Interviewer: What surface does this antibody Fv cover? Its target is an excisionase family DNA binding protein.

Target sequence: MAYRPVLLSPSDIAHLIGKPVGTVKRWASEGRITSHDGRYDYLEVRDVATGGIKVPPKRTLQAAA

Starting design: VH: QVQLVQSGAEVKKPGASVKVSCKAFGYTFTSNFMHWVRQAPGQGLEWVGWIIPYSGKTNYAQKFQGRVTMTRDTSISTAYMELSRLRSDDTAVYYCARLSVPLGALDIWGQGTMVTVSS VL: DIQMTQSPSSVSASVGDRVTIACRASESISNYLNWYQQRPGKAPQLLIYAADNLHSGVPSRFSGSGSGTDFTLTINSLQPEDFATYYCQQLYDMLLTFGGGTKLEIK

The predicted pose of the binder on its target:
Amino acid sequence: MAYRPVLLSPSDIAHLIGKPVGTVKRWASEGRITSHDGRYDYLEVRDVATGGIKVPPKRTLQAAA
Amino acid sequence: QVQLVQSGAEVKKPGASVKVSCKAFGYTFTSNFMHWVRQAPGQGLEWVGWIIPYSGKTNYAQKFQGRVTMTRDTSISTAYMELSRLRSDDTAVYYCARLSVPLGALDIWGQGTMVTVSS
Amino acid sequence: DIQMTQSPSSVSASVGDRVTIACRASESISNYLNWYQQRPGKAPQLLIYAADNLHSGVPSRFSGSGSGTDFTLTINSLQPEDFATYYCQQLYDMLLTFGGGTKLEIK
């Protein structure tokens, strides 16, 4: 296991990403983020909150060109 | 305007403690990690730890475990870092920096606080 | 802990030159790699985030590349204000580690 997430409470995550706790829990129920016994990886949730599949466009754009 | 303003320079003797403050302006203080990073004269950047201002949860670099305490006062949007049992090799500029959620990076840094530890 | 190794530790170059600075992580950090610029006597400033994204206001002559363990910062056509120290930094495990820095000096 190379990746070792920092696992935080739902309320800490919600405050750090600027979303309601209910939104974070809904993302978990939808399978968009992983619940680790009711705790969440900040970087995983941040990537979803910022549209994390919204890739750094310059890297993708340069590869396409 | 988003900024972090730190307390003034400190001169301490070995064995003393120092407490540096970092006041946040222009953003919601409880919505970001606050990090502390130091830099000894002529040296690189060294991470000291972080605090989550909402809960007060902290995480410290192993080197500083047992000597550093990070706290905050959310009513005045201020983070604190206290370093105890000071040694001459603790002489450094101490920075606070916030972690940006969209960027995943330290996007705003305080001006730095010089702490000099000398006999 | 994830170790971040920068090379070279210093480089001399002239205005107009192209410079490449390398950063290597001791284990894969995906693209959780940031670059900072520090001018003498100033706090560091964010330059590049997530390996290859320019921070707001950063000139297009700066670029970042890499993922996994090997990353580069490239400066095309150096300007006088680019003579500074550059640091890479990982955010993979939230135990933040900086590279040792690369001092870019005027030749």

Designer: VH covers the target helix carrying S11, D12, H15 and L16, plus loop residues V6 and L8. Both chains share the helical stretch from target Y42 to D47, and VL reaches target Y3. Numbering is sequential along each chain. All structures and outcomes here are computed predictions, unverified by measurement.

Interviewer: Could D to E at VL position 93 weaken the predicted interaction?

Designer: Unlikely; it should stay similar, so D stays. This CDR-L3 aspartate grazes target R4 and V6. The longer glutamate rests against target Y3, without evident benefit.

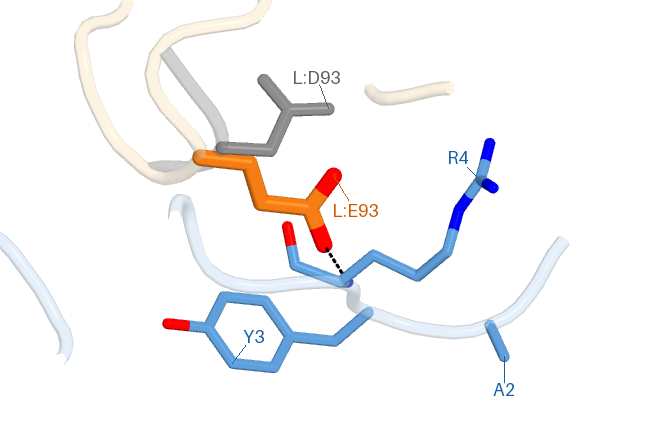
D to E at VL position 93, old side chain gray and new orange, with target A2, Y3 and R4 in blue. Dashes in these pictures mark polar contacts in a single prediction; the description keeps to bonds found in a majority of the models.

Interviewer: Is the candidate with Y to H at VH position 54 and G to F at VH position 104 predicted to bind worse?

Designer: No, better, and it becomes the best design so far. In CDR-H2, tyrosine lies against target S11 and H15; histidine hydrogen-bonds to both and also touches D12. In CDR-H3, glycine hardly reaches target R46, while phenylalanine covers L43 and R46. Either swap could contribute; this candidate cannot separate them.

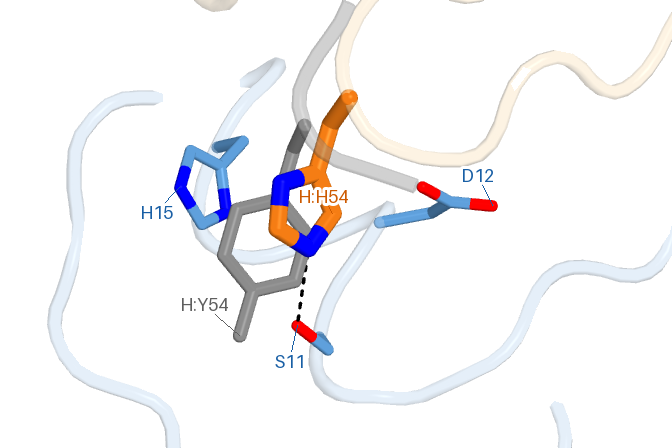
Y to H at VH position 54, with target S11, D12 and H15.

Interviewer: True or false: S to R at VH position 55 strengthens predicted binding.

Designer: False; it should get much weaker. Serine hydrogen-bonds to target D12, whereas arginine only leans on it, despite the favorable charge. Target H15 also trades its bond with VH H54 for one with VH T30, suggesting that the bulk disturbs the loop.

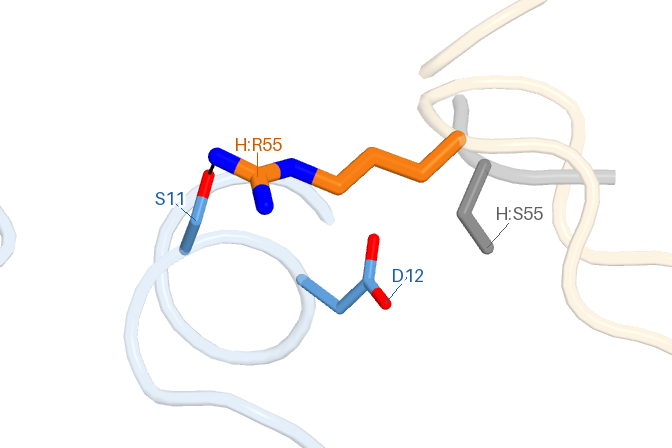
S to R at VH position 55, with target S11 and D12.

Interviewer: Could S to I at VH position 31 weaken the modelled interaction?

Designer: Yes, it likely does. This CDR-H1 serine skims target H15 and L16, and isoleucine presses on H15. That closer contact doesn't explain the loss.

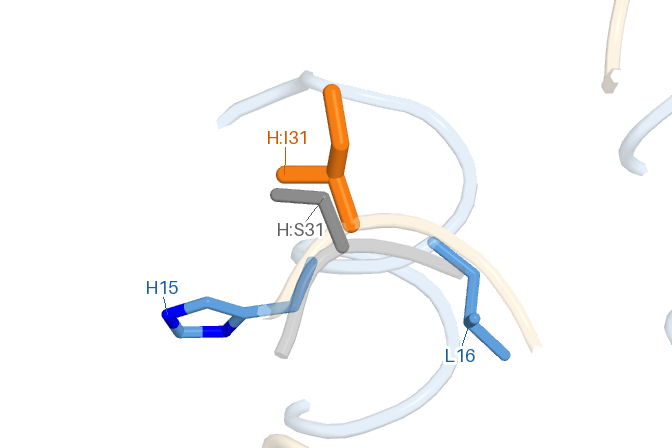
S to I at VH position 31, with target H15 and L16.

Interviewer: Is the candidate with I to R at VH position 52 expected to bind worse?

Designer: Yes, far worse. Isoleucine nestles against target L8, D12 and L16, while arginine cannot be placed reliably. A long, charged side chain probably suits those leucines poorly.

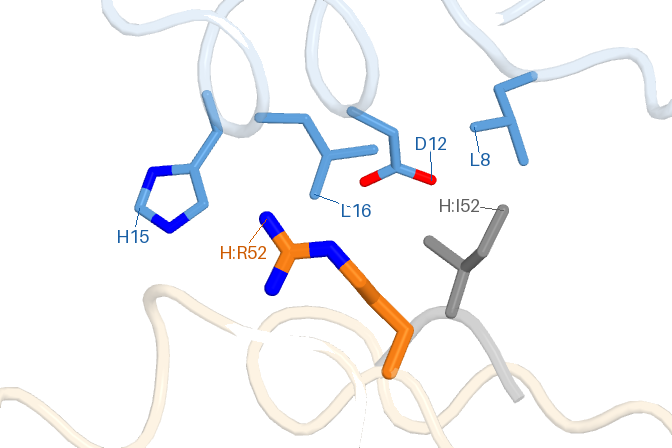
I to R at VH position 52, with target L8, D12, H15 and L16.

Interviewer: True or false: H to E at VH position 54 improves computed binding.

Designer: False; predicted binding falls sharply. Glutamate still touches target H15 but loses histidine's hydrogen bonds to S11 and H15. Nearby target D12 may also repel it.

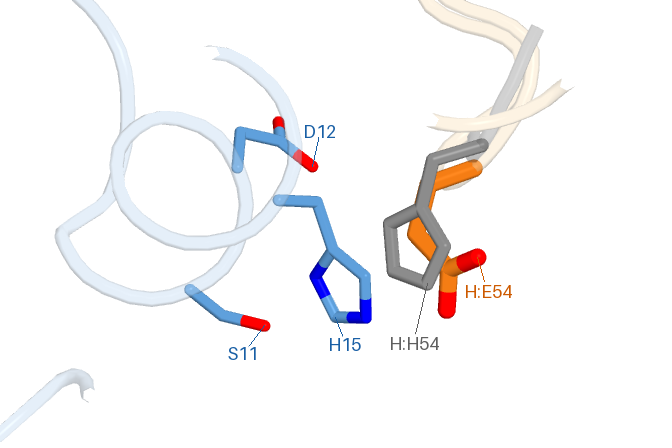
H to E at VH position 54, with target S11, D12 and H15.

Interviewer: Could M to W at VL position 94 weaken the predicted interaction?

Designer: Yes, it is expected to. This CDR-L3 methionine sits against target V6 and Y42. Tryptophan keeps both and adds L43, but its rigid ring may fit less comfortably than a flexible chain.

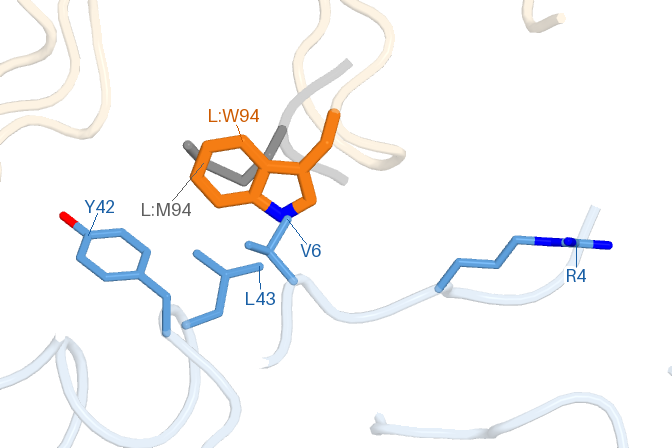
M to W at VL position 94, with target R4, V6, Y42 and L43.

Interviewer: Is modelled binding worse with N to I at VH position 32?

Designer: Yes, much worse. Either residue only brushes target L16 from CDR-H1, and VH S31 gains a hydrogen bond to the target H15 backbone. The contacts leave this drop unexplained.

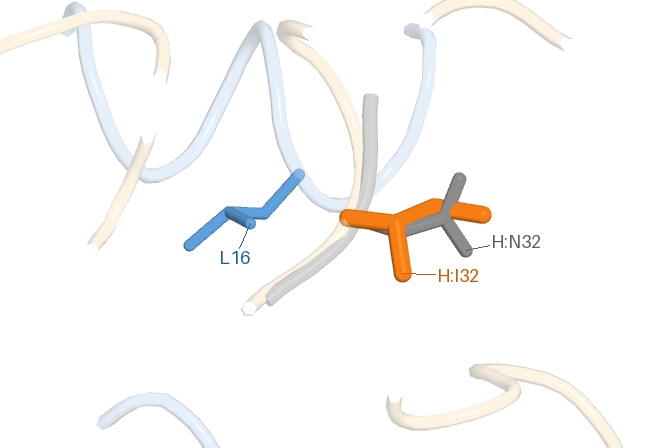
N to I at VH position 32, with target L16.

Interviewer: True or false: S to D at VL position 30 strengthens predicted binding.

Designer: False; it should be essentially unchanged, so S stays. This CDR-L1 serine grazes target K54 and P56. Aspartate settles against P56 but forms no salt bridge with the lysine.

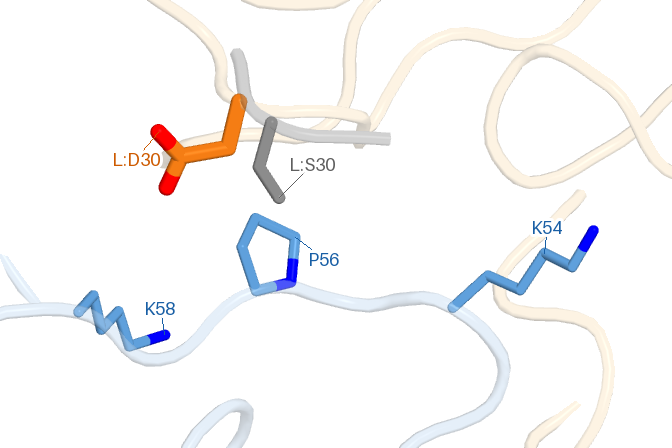
S to D at VL position 30, with target K54, P56 and K58.

Interviewer: Could S to H at VH position 55, together with S to M at VL position 30, weaken the computed interaction?

Designer: Yes, likely by a lot. Histidine keeps serine's hydrogen bond to target D12, but VH H54 loses target S11 and VH K57 loses target L8. Methionine rests on target P56, which serine only grazed. Crowding in CDR-H2 is plausible, though neither swap is tested alone.

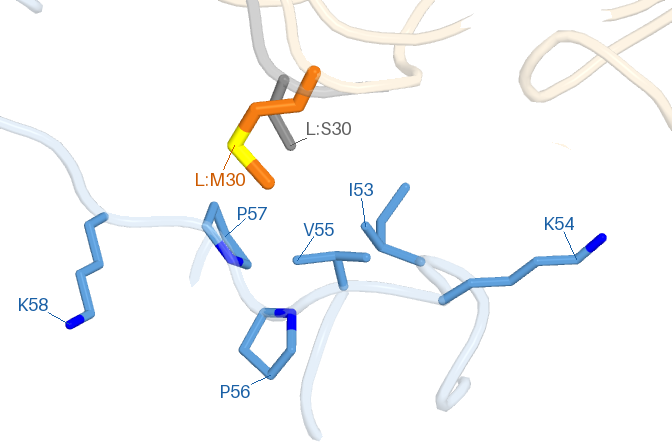
S to M at VL position 30, with target I53 through K58.

Interviewer: Is the candidate with D to G at VL position 93 predicted to bind worse?

Designer: No, better, and it becomes the best design so far. Aspartate lightly touches target Y3 and R4; glycine adds only faint contact with V6 and L43. Since glutamate made little difference, backbone freedom or removal of the charge may be what helps.

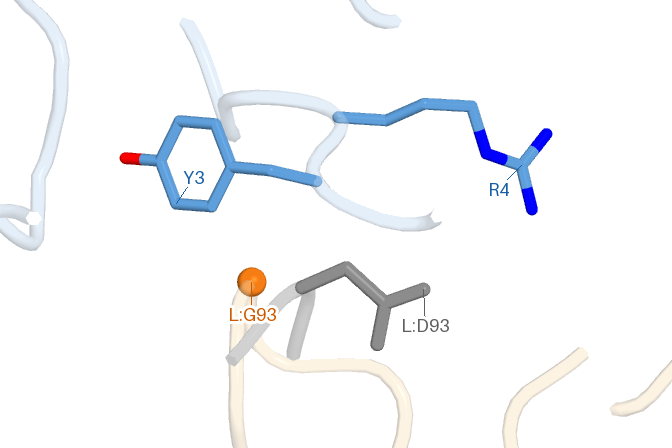
D to G at VL position 93, with target Y3 and R4.

Interviewer: True or false: I to F at VH position 52 strengthens modelled binding.

Designer: False; it should be far weaker. Phenylalanine keeps target D12 and L16 but loses L8. The hydrogen bonds from VH H54 to target S11 and VH S55 to target D12 disappear, although VH T30 gains one to target H15. With arginine also losing here, shape seems to matter alongside hydrophobicity.

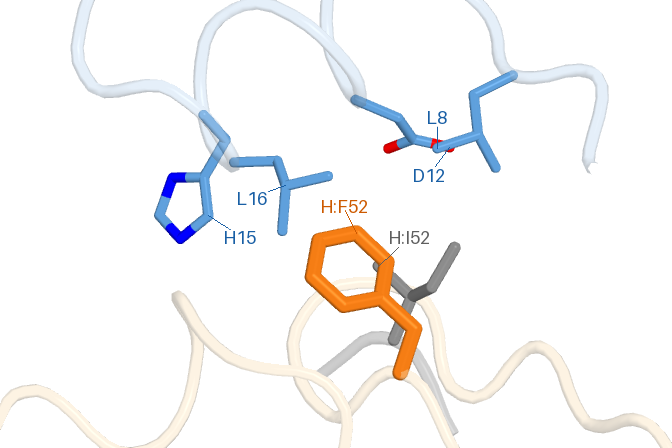
I to F at VH position 52, with target L8, D12, H15 and L16.

Interviewer: Could F to G at VH position 104 weaken the predicted interaction?

Designer: Yes, it likely weakens it greatly. Glycine gives up the ring's contact with target L43 and scarcely reaches R46. VL M94 picks up target L43, but VL Y32 loses target I53. This reversal isolates position 104 and suggests that filling the space matters.

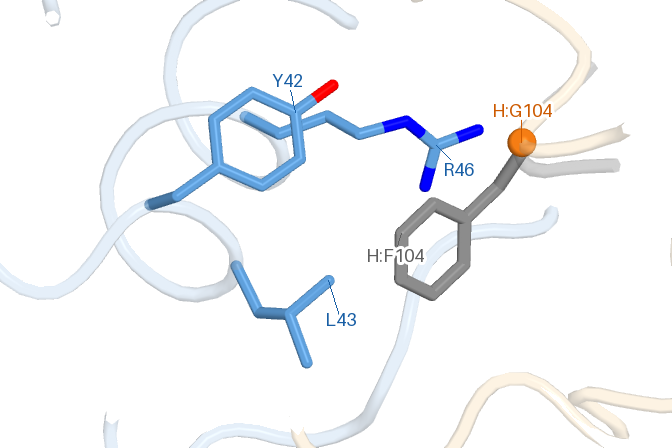
F to G at VH position 104, with target Y42, L43 and R46.

Interviewer: Is computed binding worse with E to Y at VL position 27?

Designer: Yes, far worse. This CDR-L1 glutamate lies against target M1 and A2 and hydrogen-bonds to the A2 backbone; tyrosine finds no lasting contact. The Fv shifts, making some new contacts, but VH V101 and P102 lose their backbone bonds to target R46, and VH F104 leaves target L43. Glutamate may anchor the orientation.

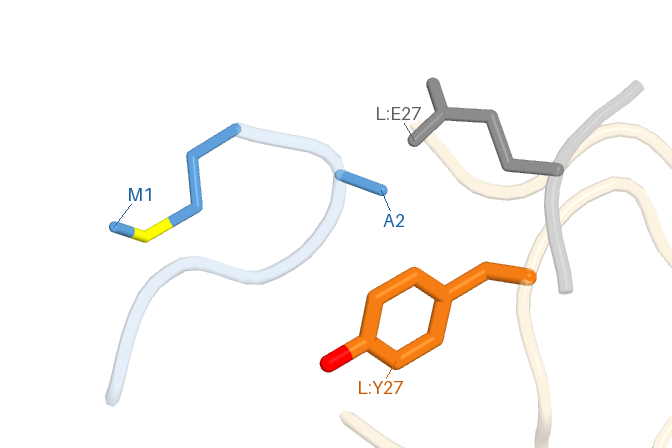
E to Y at VL position 27, with target M1 and A2.

Interviewer: True or false: F to H at VH position 104 strengthens predicted binding.

Designer: True, it should improve, making this the best design so far. Both rings lie against target L43 and R46, though the more polar histidine may suit the arginine better. VH K57 also no longer sits close to target R39, possibly easing repulsion.

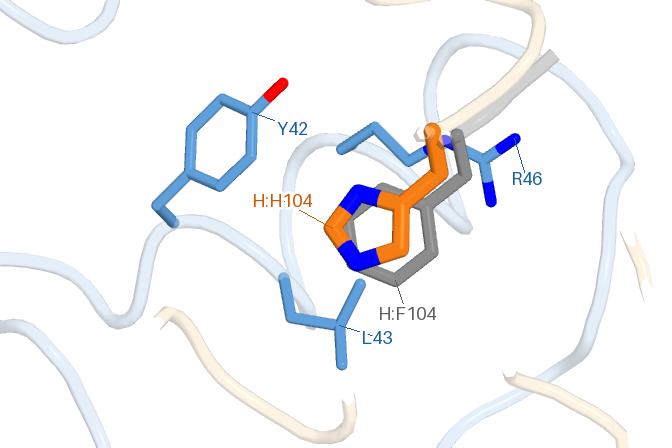
F to H at VH position 104, with target Y42, L43 and R46.

Interviewer: Could S to L at VL position 28 weaken the modelled interaction?

Designer: Unlikely; it should stay similar, and S remains. Both residues touch target M1 from CDR-L1, so extra hydrophobic bulk seems to add little.

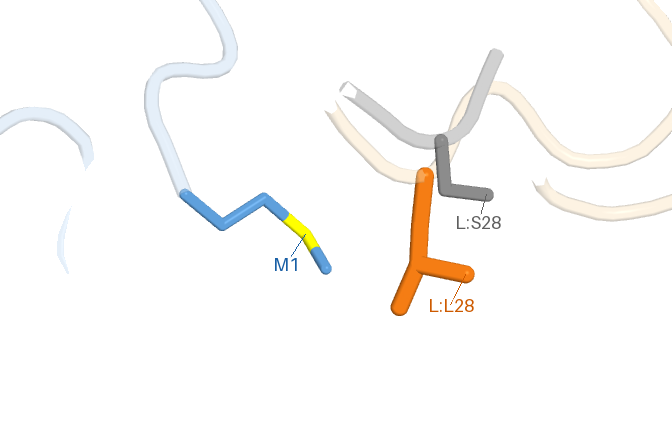
S to L at VL position 28, with target M1.

Interviewer: Is the candidate with K to R at VH position 57 and S to A at VL position 28 expected to bind worse?

Designer: No, it is comparable, and neither swap is kept. Arginine retains lysine's contact with target L8 and hydrogen-bonds to the L7 backbone, but approaches the positive target R39. Alanine loses serine's contact with target M1. Gains and losses may cancel.

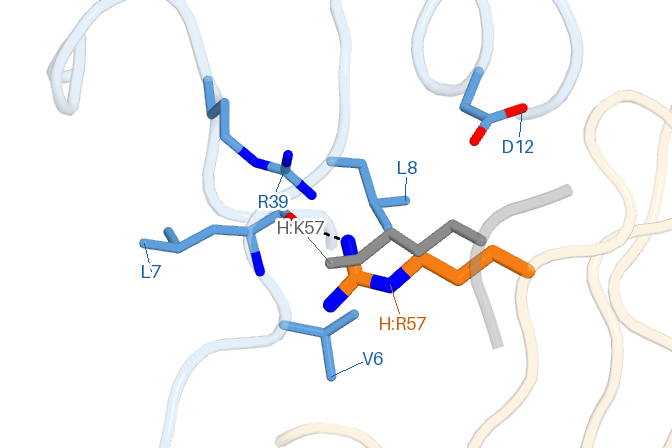
K to R at VH position 57, with target V6, L7, L8, D12 and R39.

Interviewer: Which design is best overall?

Designer: The one with Y to H at VH position 54, G to H at VH position 104 and D to G at VL position 93. It is predicted to bind far better than the start, with a confidently modelled interface.

Final design: VH: QVQLVQSGAEVKKPGASVKVSCKAFGYTFTSNFMHWVRQAPGQGLEWVGWIIPHSGKTNYAQKFQGRVTMTRDTSISTAYMELSRLRSDDTAVYYCARLSVPLHALDIWGQGTMVTVSS VL: DIQMTQSPSSVSASVGDRVTIACRASESISNYLNWYQQRPGKAPQLLIYAADNLHSGVPSRFSGSGSGTDFTLTINSLQPEDFATYYCQQLYGMLLTFGGGTKLEIK

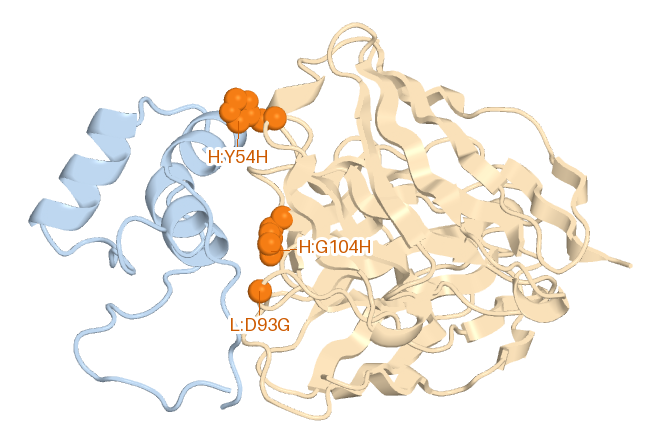
The final complex, target pale blue and binder pale orange, with side chains that differ from the start as orange spheres.

Interviewer: What does this target want from a binder?

Designer: The predictions favor a closely fitted CDR-H2: branched, hydrophobic VH I52 against target L8 and L16, VH H54 hydrogen-bonding to target S11 and H15, and small VH S55 bonding to target D12. VH F33, VH W50 and flexible VL M94 cover the patch formed by target V6, L16 and Y42.

They also favor a ring at VH position 104, preferably histidine, over target L43 and R46, alongside the CDR-H3 backbone bonds to R46. In VL, they favor glycine at 93, E27 holding the target A2 backbone, and Y32 bonding to target D47.

They argue against bulky replacements at VH 52 and 55 or VL 27 and 94, glutamate at VH 54, isoleucine at VH 31 or 32, and glycine at VH 104.